# Nanobody substitutions against a pectinesterase inhibitor domain

The target was the pectinesterase inhibitor domain-containing protein from Buddleja alternifolia.

Target sequence: MAEFKFNYLFLATAAVVLIAASNSPFAAARSYIGVNQFCRTSDYRRICTKMVKNATTWQEASLNAVTATLELAKRIQAVAPLMKPVLDEKLMKTCQDQIDSQVEDIETSFNALKRNDTASIHTRLGAALSNESCQDTVKESGVEFPLAKAFGYLSRHVDNSLAVVLQI

Starting nanobody, numbered sequentially: DVQLVESGGGLVQPGGSLRLSCAASESISGIKYMAWYRQGPGEQRELVAVITSSGVTAYADSVKGRFTISRDNAKNMVYLLMSNLRPEDTAVYYCNRMGKKPWGQGTQVTVSS

Predicted starting complex, target first:
């Protein structure tokens, strides 16, 4: 656990120094003043900072991030049937199966976090992030994806949870 | 679907080195996380190393300082350089997109005197 954190901290510190040395405008610096320490490597730092709240430990940040991700996944799962008028039966099944699997994977990683099983956390969050069956199938069919923004927001949440957890 | 094929495993003495290779069937430049996992006899598959598209790396405590993950987006390759190998590093090593199924066949690394 500590060795992952050491490697990330060194690389994250070097990246921050290089960015600060560039002539980048205030936008980057001002935007990141309130970035939680566990979100430094996130591509979606504002979302990540909201997800981890005021966490000061890796365990707090990880639990808060995964909890926020699970809550969002469950909300999308609950409203997924509203896609039925737009998606045919085959597409609807594919998209429902995706969100159902993602909820299960994220919930499994939440439970693994509570028992300090970091290998399972990484594997399950990775599976949730990589599951794009709905997006791929809808793209192939040519229909407009009615929950595209929600599924995209979930993808950013899963990504942030991985970024937080991988900073051990 | 991106297919990943692992190679470079073999029998090596303790203290030795190996470089594992992972060849991707498509461009990996847009794939944010590439990882190496390993599975020893009777063990669960565990994350060994991860590298992001921006070059950020992370390693399991058991391999820190001995293993180096890298990626070559131009060649669609991911590598794991393993140095100072120990008998407990004996496992099948898998290249993967952070747990995405299906898993490849892996490449066997055996560290034995």
């Amino acid at each position: 656990m500590a060795e992952f954190k050491f490697n990330y901290l060194f690389l994250a510190t070097a990246a921050v120094v290089l960015i600060a040395a560039s002539n980048s405008p205030f936008a980057a610096a001002r935007s990141y003043i309130g970035v939680n320490q566990f979100c430094r490597t996130s591509d979606y730092r504002r979302i990540c900072t909201k997800m981890v709240k005021n966490a000061t430990t890796w365990q707090e940040a990880s639990l808060n991030a995964v909890t926020a991700t699970l809550e969002l996944a469950k909300r999308i799962q609950a409203v997924a049937p509203l896609m039925k008028p737009v998606l045919d039966e085959k597409l609807m099944k594919t998209c429902q199966d995706q969100i159902d699997s993602q909820v299960e994977d994220i919930e499994t990683s939440f439970n693994a976090l509570k028992r300090n099983d970091t290998a399972s956390i990484h594997t399950r969050l990775g599976a949730a992030l990589s599951n794009e069956s709905c997006q791929d199938t809808v793209k192939e069919s040519g229909v407009e994806f009615p929950l595209a923004k929600a599924f995209g927001y979930l993808s950013r949440h899963v990504d942030n949870s991985l970024a937080v957890v991988l900073q051990i | 679907d991106v297919q990943l094929v692992e190679s470079g495993g073999g029998l090596v003495q303790p203290g030795g080195s190996l470089r594992l290779s992972c060849a991707a069937s498509e461009s990996i430049s847009g794939i944010k996380y590439m990882a190496w996992y390993r599975q020893g006899p009777g063990e669960q598959r565990e994350l060994v190393a991860v590298i992001t598209s921006s070059g950020v790396t992370a390693y399991a405590d058991s391999v820190k300082g001995r293993f180096t993950i890298s990626r070559d987006n131009a060649k669609n390759m991911v590598y794991l350089l393993m140095s100072n190998l120990r008998p407990e590093d004996t496992a099948v090593y898998y290249c993967n997109r952070m747990g995405k199924k299906p898993w490849g066949q892996g490449t066997q690394v055996t560290v034995s005197s």

All structures and effects on binding were computed predictions, not measurements.

## Variant 1

With S to F at position 29, Y to F at position 33 and S to A at position 54, the binder was predicted to underperform the starting sequence. In CDR1, Y33 had packed against target L129, L162 and L166 and hydrogen-bonded to D159. F33, in a different pose, kept only L162 and L166. Positions 29 and 54 made no steady contact before or after. No single substitution could be blamed, and none was kept.

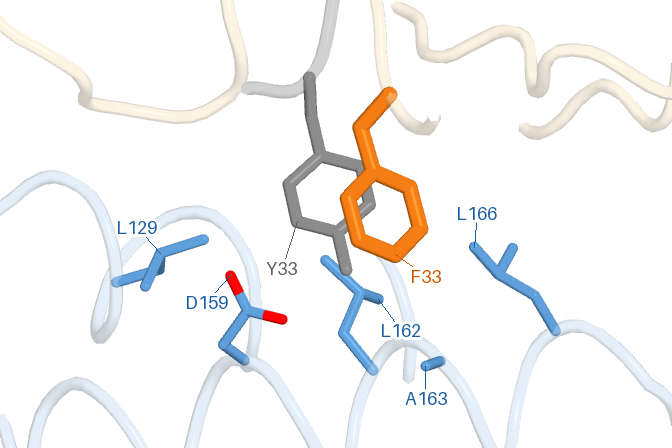
Y to F at position 33, with the old side chain gray, the new one orange and target L129, D159, L162, A163 and L166 blue. Dashes in these pictures mark polar contacts in a single prediction; the description keeps to bonds found in a majority of the models.

## Variant 2

Y to F at position 33, on its own, greatly weakened predicted affinity. The binder could no longer be placed reliably on the target. Phenylalanine lacks only tyrosine's hydroxyl, suggesting that the hydrogen bond to target D159 helped anchor the ring. Y33 stayed.

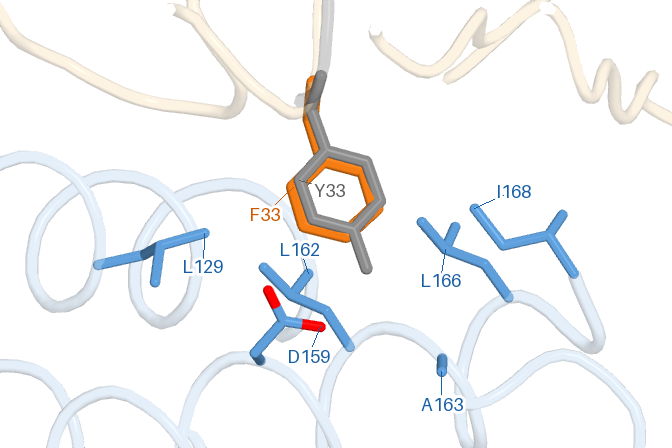
Y to F at position 33, with target L129, D159, L162 and L166.

## Variant 3

With R to K at position 97, the binder's modelled hold on the target loosened. This CDR3 arginine had grazed target G126 and S130, whereas lysine grazed only S130. The pose shifted, adding packing between binder Y33 and target D159 and a hydrogen bond from binder K100 to the backbone of target S130. These gains did not explain the decline, and the substitution was dropped.

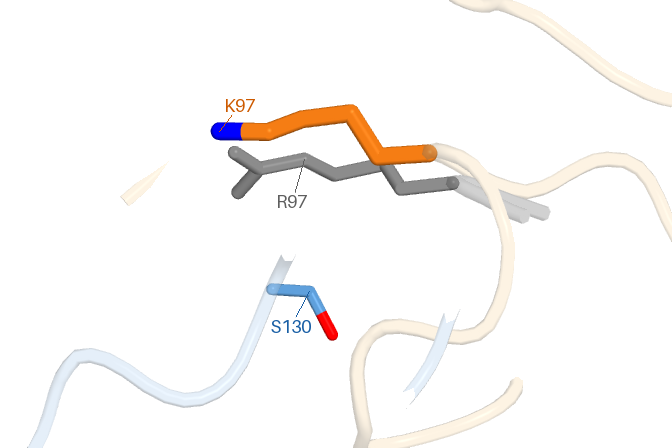
R to K at position 97, with target S130.

## Variant 4

With M to G at position 98, the binder appeared to bind far less tightly in the prediction. M98, in CDR3, had formed a backbone-to-backbone hydrogen bond with target A127, but the variant had no dependable pose. Glycine can make the same bond, so lost side-chain bulk or added loop flexibility was the likelier cause. The parent sequence stood.

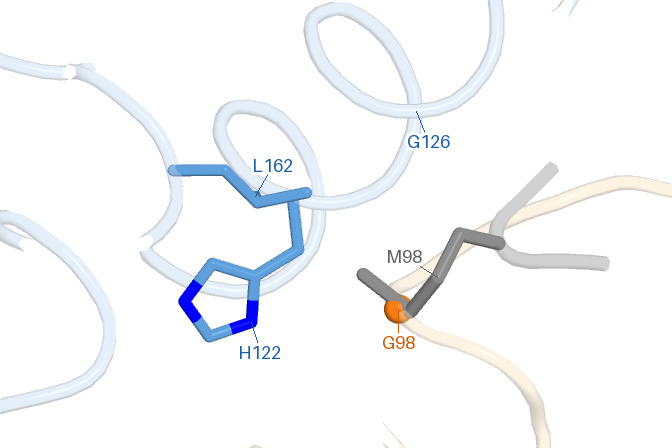
M to G at position 98, with target H122, G126 and L162.

## Variant 5

With R to G at position 97, predicted binding went up. Glycine made no steady contact in place of arginine's light touch on target G126 and S130, but the pose shifted. Binder framework residue Y37 now packed against and hydrogen-bonded to target H122, and binder A58 met target I168, while binder K100 left target S130. Removing a long, charged side chain, a feature lysine had preserved, may have let the framework settle closer. This variant became the parent sequence.

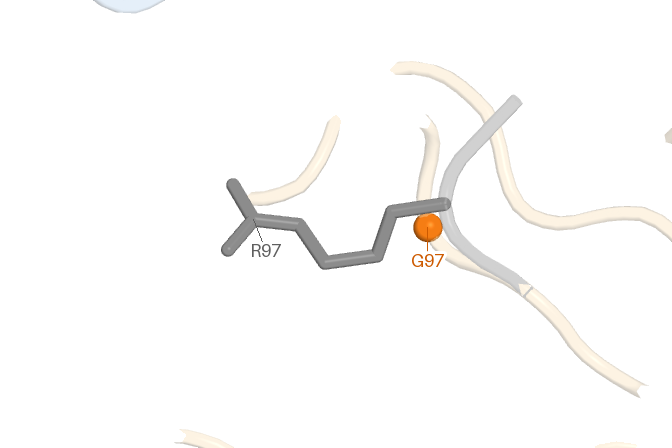
R to G at position 97, with the old binder overlaid on the new pose and no target residue near enough to draw.

## Variant 6

With K to I at position 32, the binder was predicted to fall far short of the parent sequence. K32, in CDR1, had formed salt bridges with target D43 and D159. Isoleucine gave no reliable pose, probably because a branched hydrocarbon offered nothing to the two carboxylates. K32 was retained.

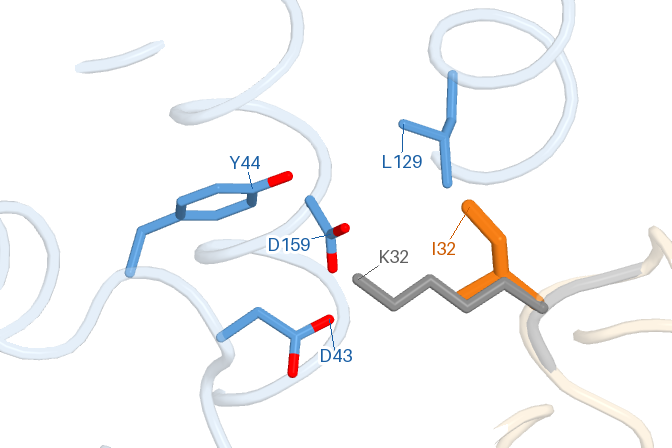
K to I at position 32, overlaid on the earlier pose, with target D43, Y44, L129 and D159.

## Variant 7

M to L at position 98 improved predicted affinity. In the parent sequence, methionine lay against target H122 and L166. Leucine kept the L166 contact and made a backbone hydrogen bond with target A127, as methionine had at the start. Its less flexible, still hydrophobic side chain may have seated the loop better. L98 was carried forward.

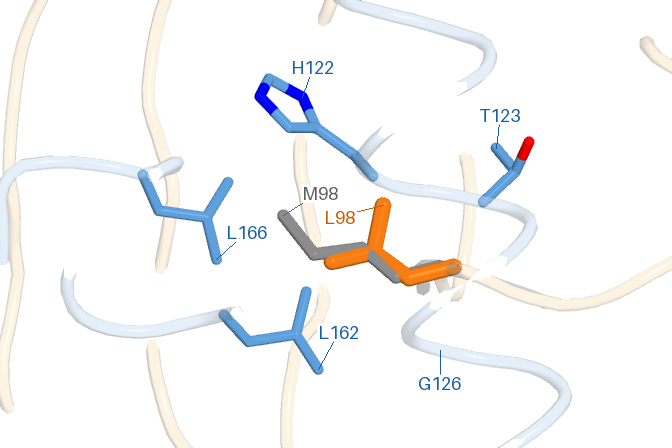
M to L at position 98, with target H122, T123, G126, L162 and L166.

## Variant 8

With A to S at position 58, G to S at position 99 and K to R at position 101, the computed hold on the target tightened. A58, in CDR2, had packed against target I168, while serine only brushed L166, Q167 and I168. In CDR3, position 99 went from skimming target T123, G126 and A127 to skimming T123 alone, and position 101 had no steady contact either way.

The new packing lay elsewhere: binder K32 reached target L129, and binder K100 reached target D105 and R124, although binder W103 lost target T123. The benefit may therefore have been indirect, and it could not be assigned to one substitution. All three entered the parent sequence.

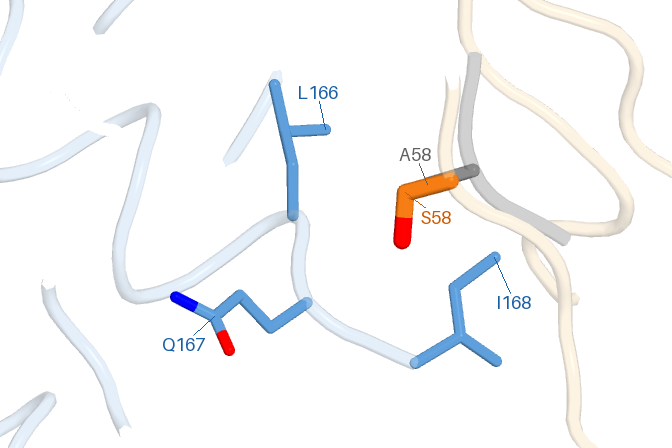
A to S at position 58, with target L166, Q167 and I168.

## Variant 9

With K to T at position 32, the binder was predicted to bind far less tightly. Lysine had bridged target D43 and D159 and rested against L129, whereas threonine yielded no trustworthy pose. A short, neutral polar group apparently could not replace lysine's reach and charge, and the substitution was discarded.

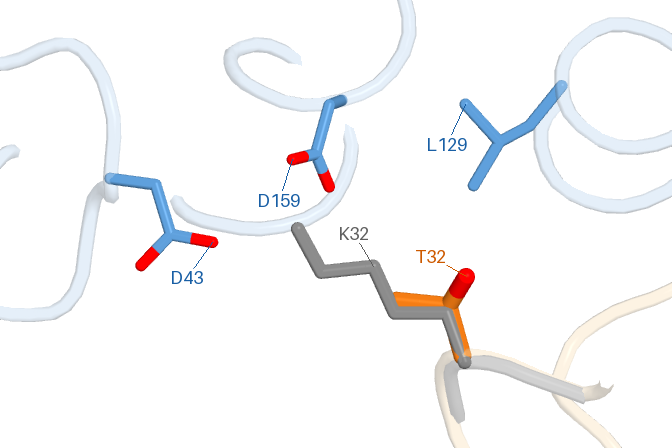
K to T at position 32, overlaid on the earlier pose, with target D43, L129 and D159.

## Variant 10

With L to Q at position 98, computed binding went down. Leucine had packed against target L166. In a different pose, glutamine instead hydrogen-bonded to the backbone of target T41 and lay against D43. The amide probably suited the hydrophobic surface poorly, and its new contacts did not seem to compensate. L98 remained.

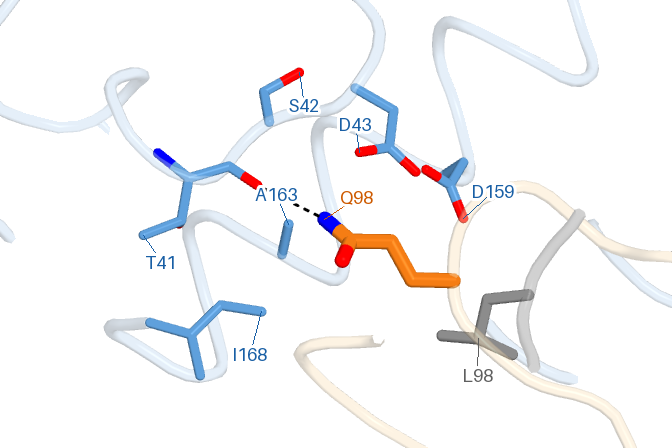
L to Q at position 98, with the old binder overlaid on the new pose beside target T41, S42, D43 and D159.

## Variant 11

With Y to N at position 59, the binder roughly matched the parent sequence in the prediction. Both side chains at this CDR2 position only grazed target I168, suggesting that the aromatic ring contributed little. The substitution was not adopted.

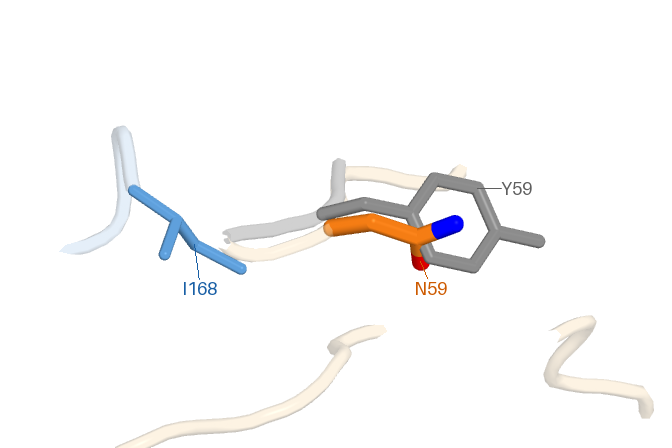
Y to N at position 59, with target I168.

## Variant 12

K to H at position 32 sharply weakened predicted affinity. Histidine made no steady contact, giving up the salt bridges to target D43 and D159 and the packing against L129. Binder V50 also lost target L166. Histidine is shorter than lysine and mostly uncharged at neutral pH, so, like isoleucine and threonine, it probably left the acidic pair without a partner. K32 stayed.

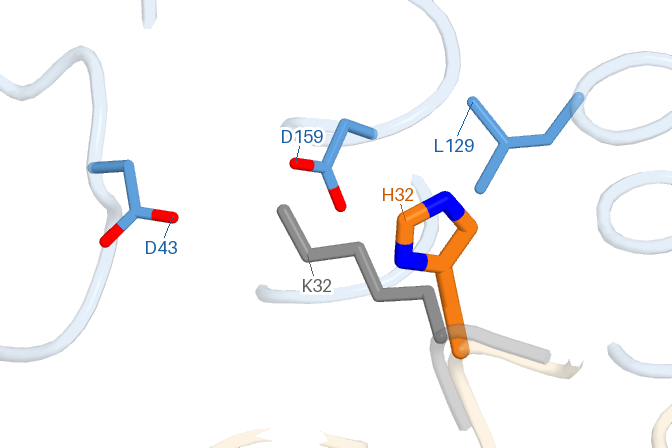
K to H at position 32, with target D43, L129 and D159.

## Variant 13

With Y to T at position 33, the modelled hold loosened greatly. Tyrosine had packed against target L129, D159, L162 and L166 while hydrogen-bonding to D159. The threonine variant could not be placed with confidence and was dropped. Together with the phenylalanine result, this suggested that the site needed both a ring to cover the leucines and a hydroxyl held far enough out to reach the aspartate.

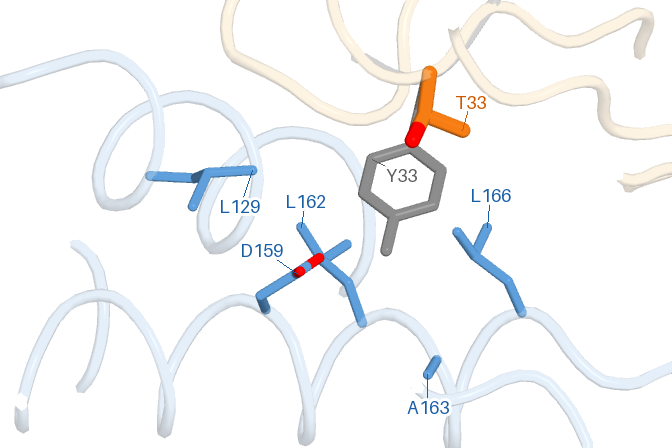
Y to T at position 33, overlaid on the earlier pose, with target L129, D159, L162 and L166.

## Variant 14

With L to N at position 98, the modelled binder appeared to bind much less tightly. Asparagine lay against target G126 instead of L166. Binder Y33 and R45 gained packing against target A163 and A119, respectively, but binder K32, L47 and K100 lost theirs against target L129, H122 and D105. Asparagine is close to leucine in size, so polarity was the likelier problem, as with glutamine. L98 was kept.

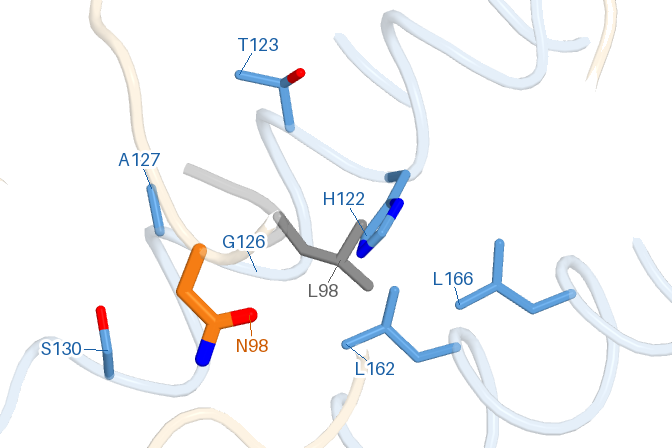
L to N at position 98, with target H122, G126, A127 and L166.

## Variant 15

With Y to M at position 59, predicted binding stayed about level. Methionine lost tyrosine's faint contact with target I168, and binder K32 no longer packed against target L129. Neither contact seemed important, and the parent sequence was unchanged.

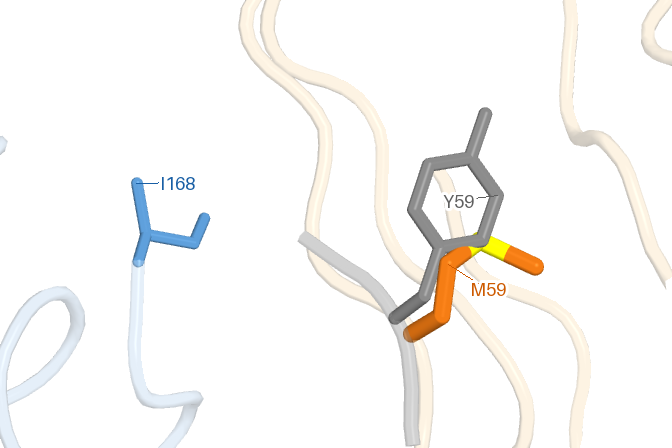
Y to M at position 59, with target I168.

## Variant 16

With V to A at position 56, the binder was predicted to perform about as well as the parent sequence. This CDR2 position exchanged a glancing contact with target T41 for one with I168. Binder K32 and L47 lost packing against target L129 and L166, respectively, at no evident cost. Position 56 looked peripheral, and valine was retained.

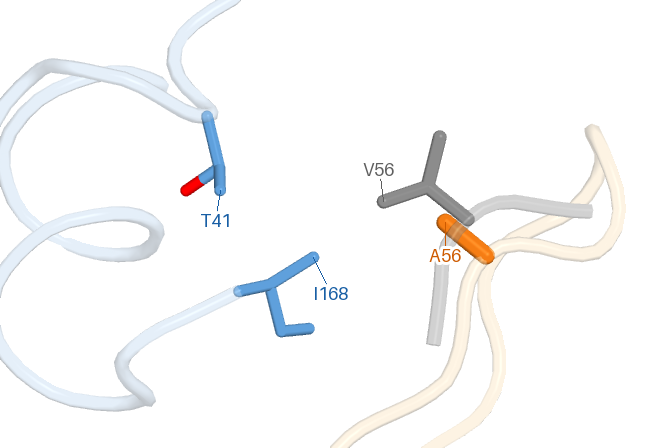
V to A at position 56, with target T41 and I168.

## Variant 17

K to P at position 100 left predicted affinity essentially as it was. This CDR3 lysine had packed against target D105, R124 and A127, forming a salt bridge with D105 but sitting near the positive charge of R124. Proline packed against target T123, R124 and A127. Losing an attraction and a repulsion together may have balanced out. The substitution was not carried forward.

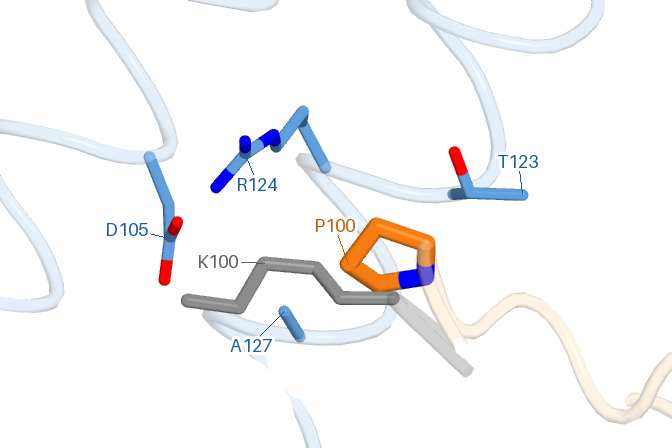
K to P at position 100, with target D105, T123, R124 and A127.

## Final design

Variant 8 was the best overall and was predicted to bind far better than the starting nanobody. It carried A to S at position 58, R to G at position 97, M to L at position 98, G to S at position 99 and K to R at position 101.

Final sequence: DVQLVESGGGLVQPGGSLRLSCAASESISGIKYMAWYRQGPGEQRELVAVITSSGVTSYADSVKGRFTISRDNAKNMVYLLMSNLRPEDTAVYYCNGLSKRPWGQGTQVTVSS

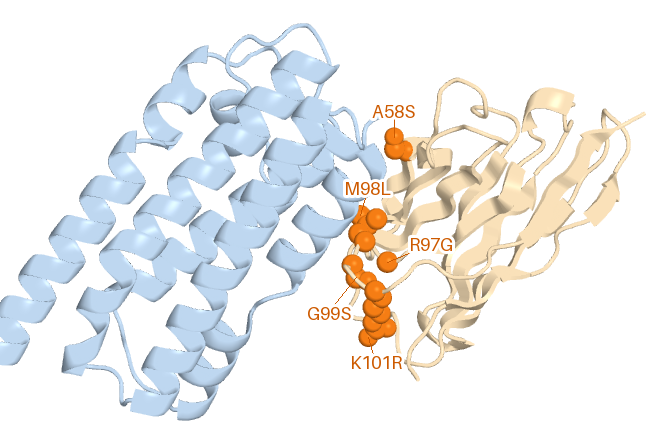
The final complex, with the target pale blue, the binder pale orange and side chains that differ from the start as orange spheres.

## What this target wants from a binder

On this mostly helical site, the predictions favored two CDR1 anchors: a long, positive side chain at position 32 to bridge target D43 and D159, and tyrosine at position 33 to cover target L129, L162 and L166 while hydrogen-bonding to D159. In CDR3, they favored glycine at position 97 and hydrophobic leucine at position 98, against target L166.

The confidently modelled final interface also drew on the binder's framework. Y37 hydrogen-bonded to target H122, while binder L47, A60 and W103, with V50 of CDR2, together covered target A119, H122, L166 and I168. These binder positions were not varied, so their preferences remained untested. Binder positions 56, 59 and 100 tolerated the replacements tried.

The predictions argued against shorter, neutral residues at position 32, losing either the ring or the hydroxyl at position 33, long basic residues at position 97, and glycine or polar amides at position 98.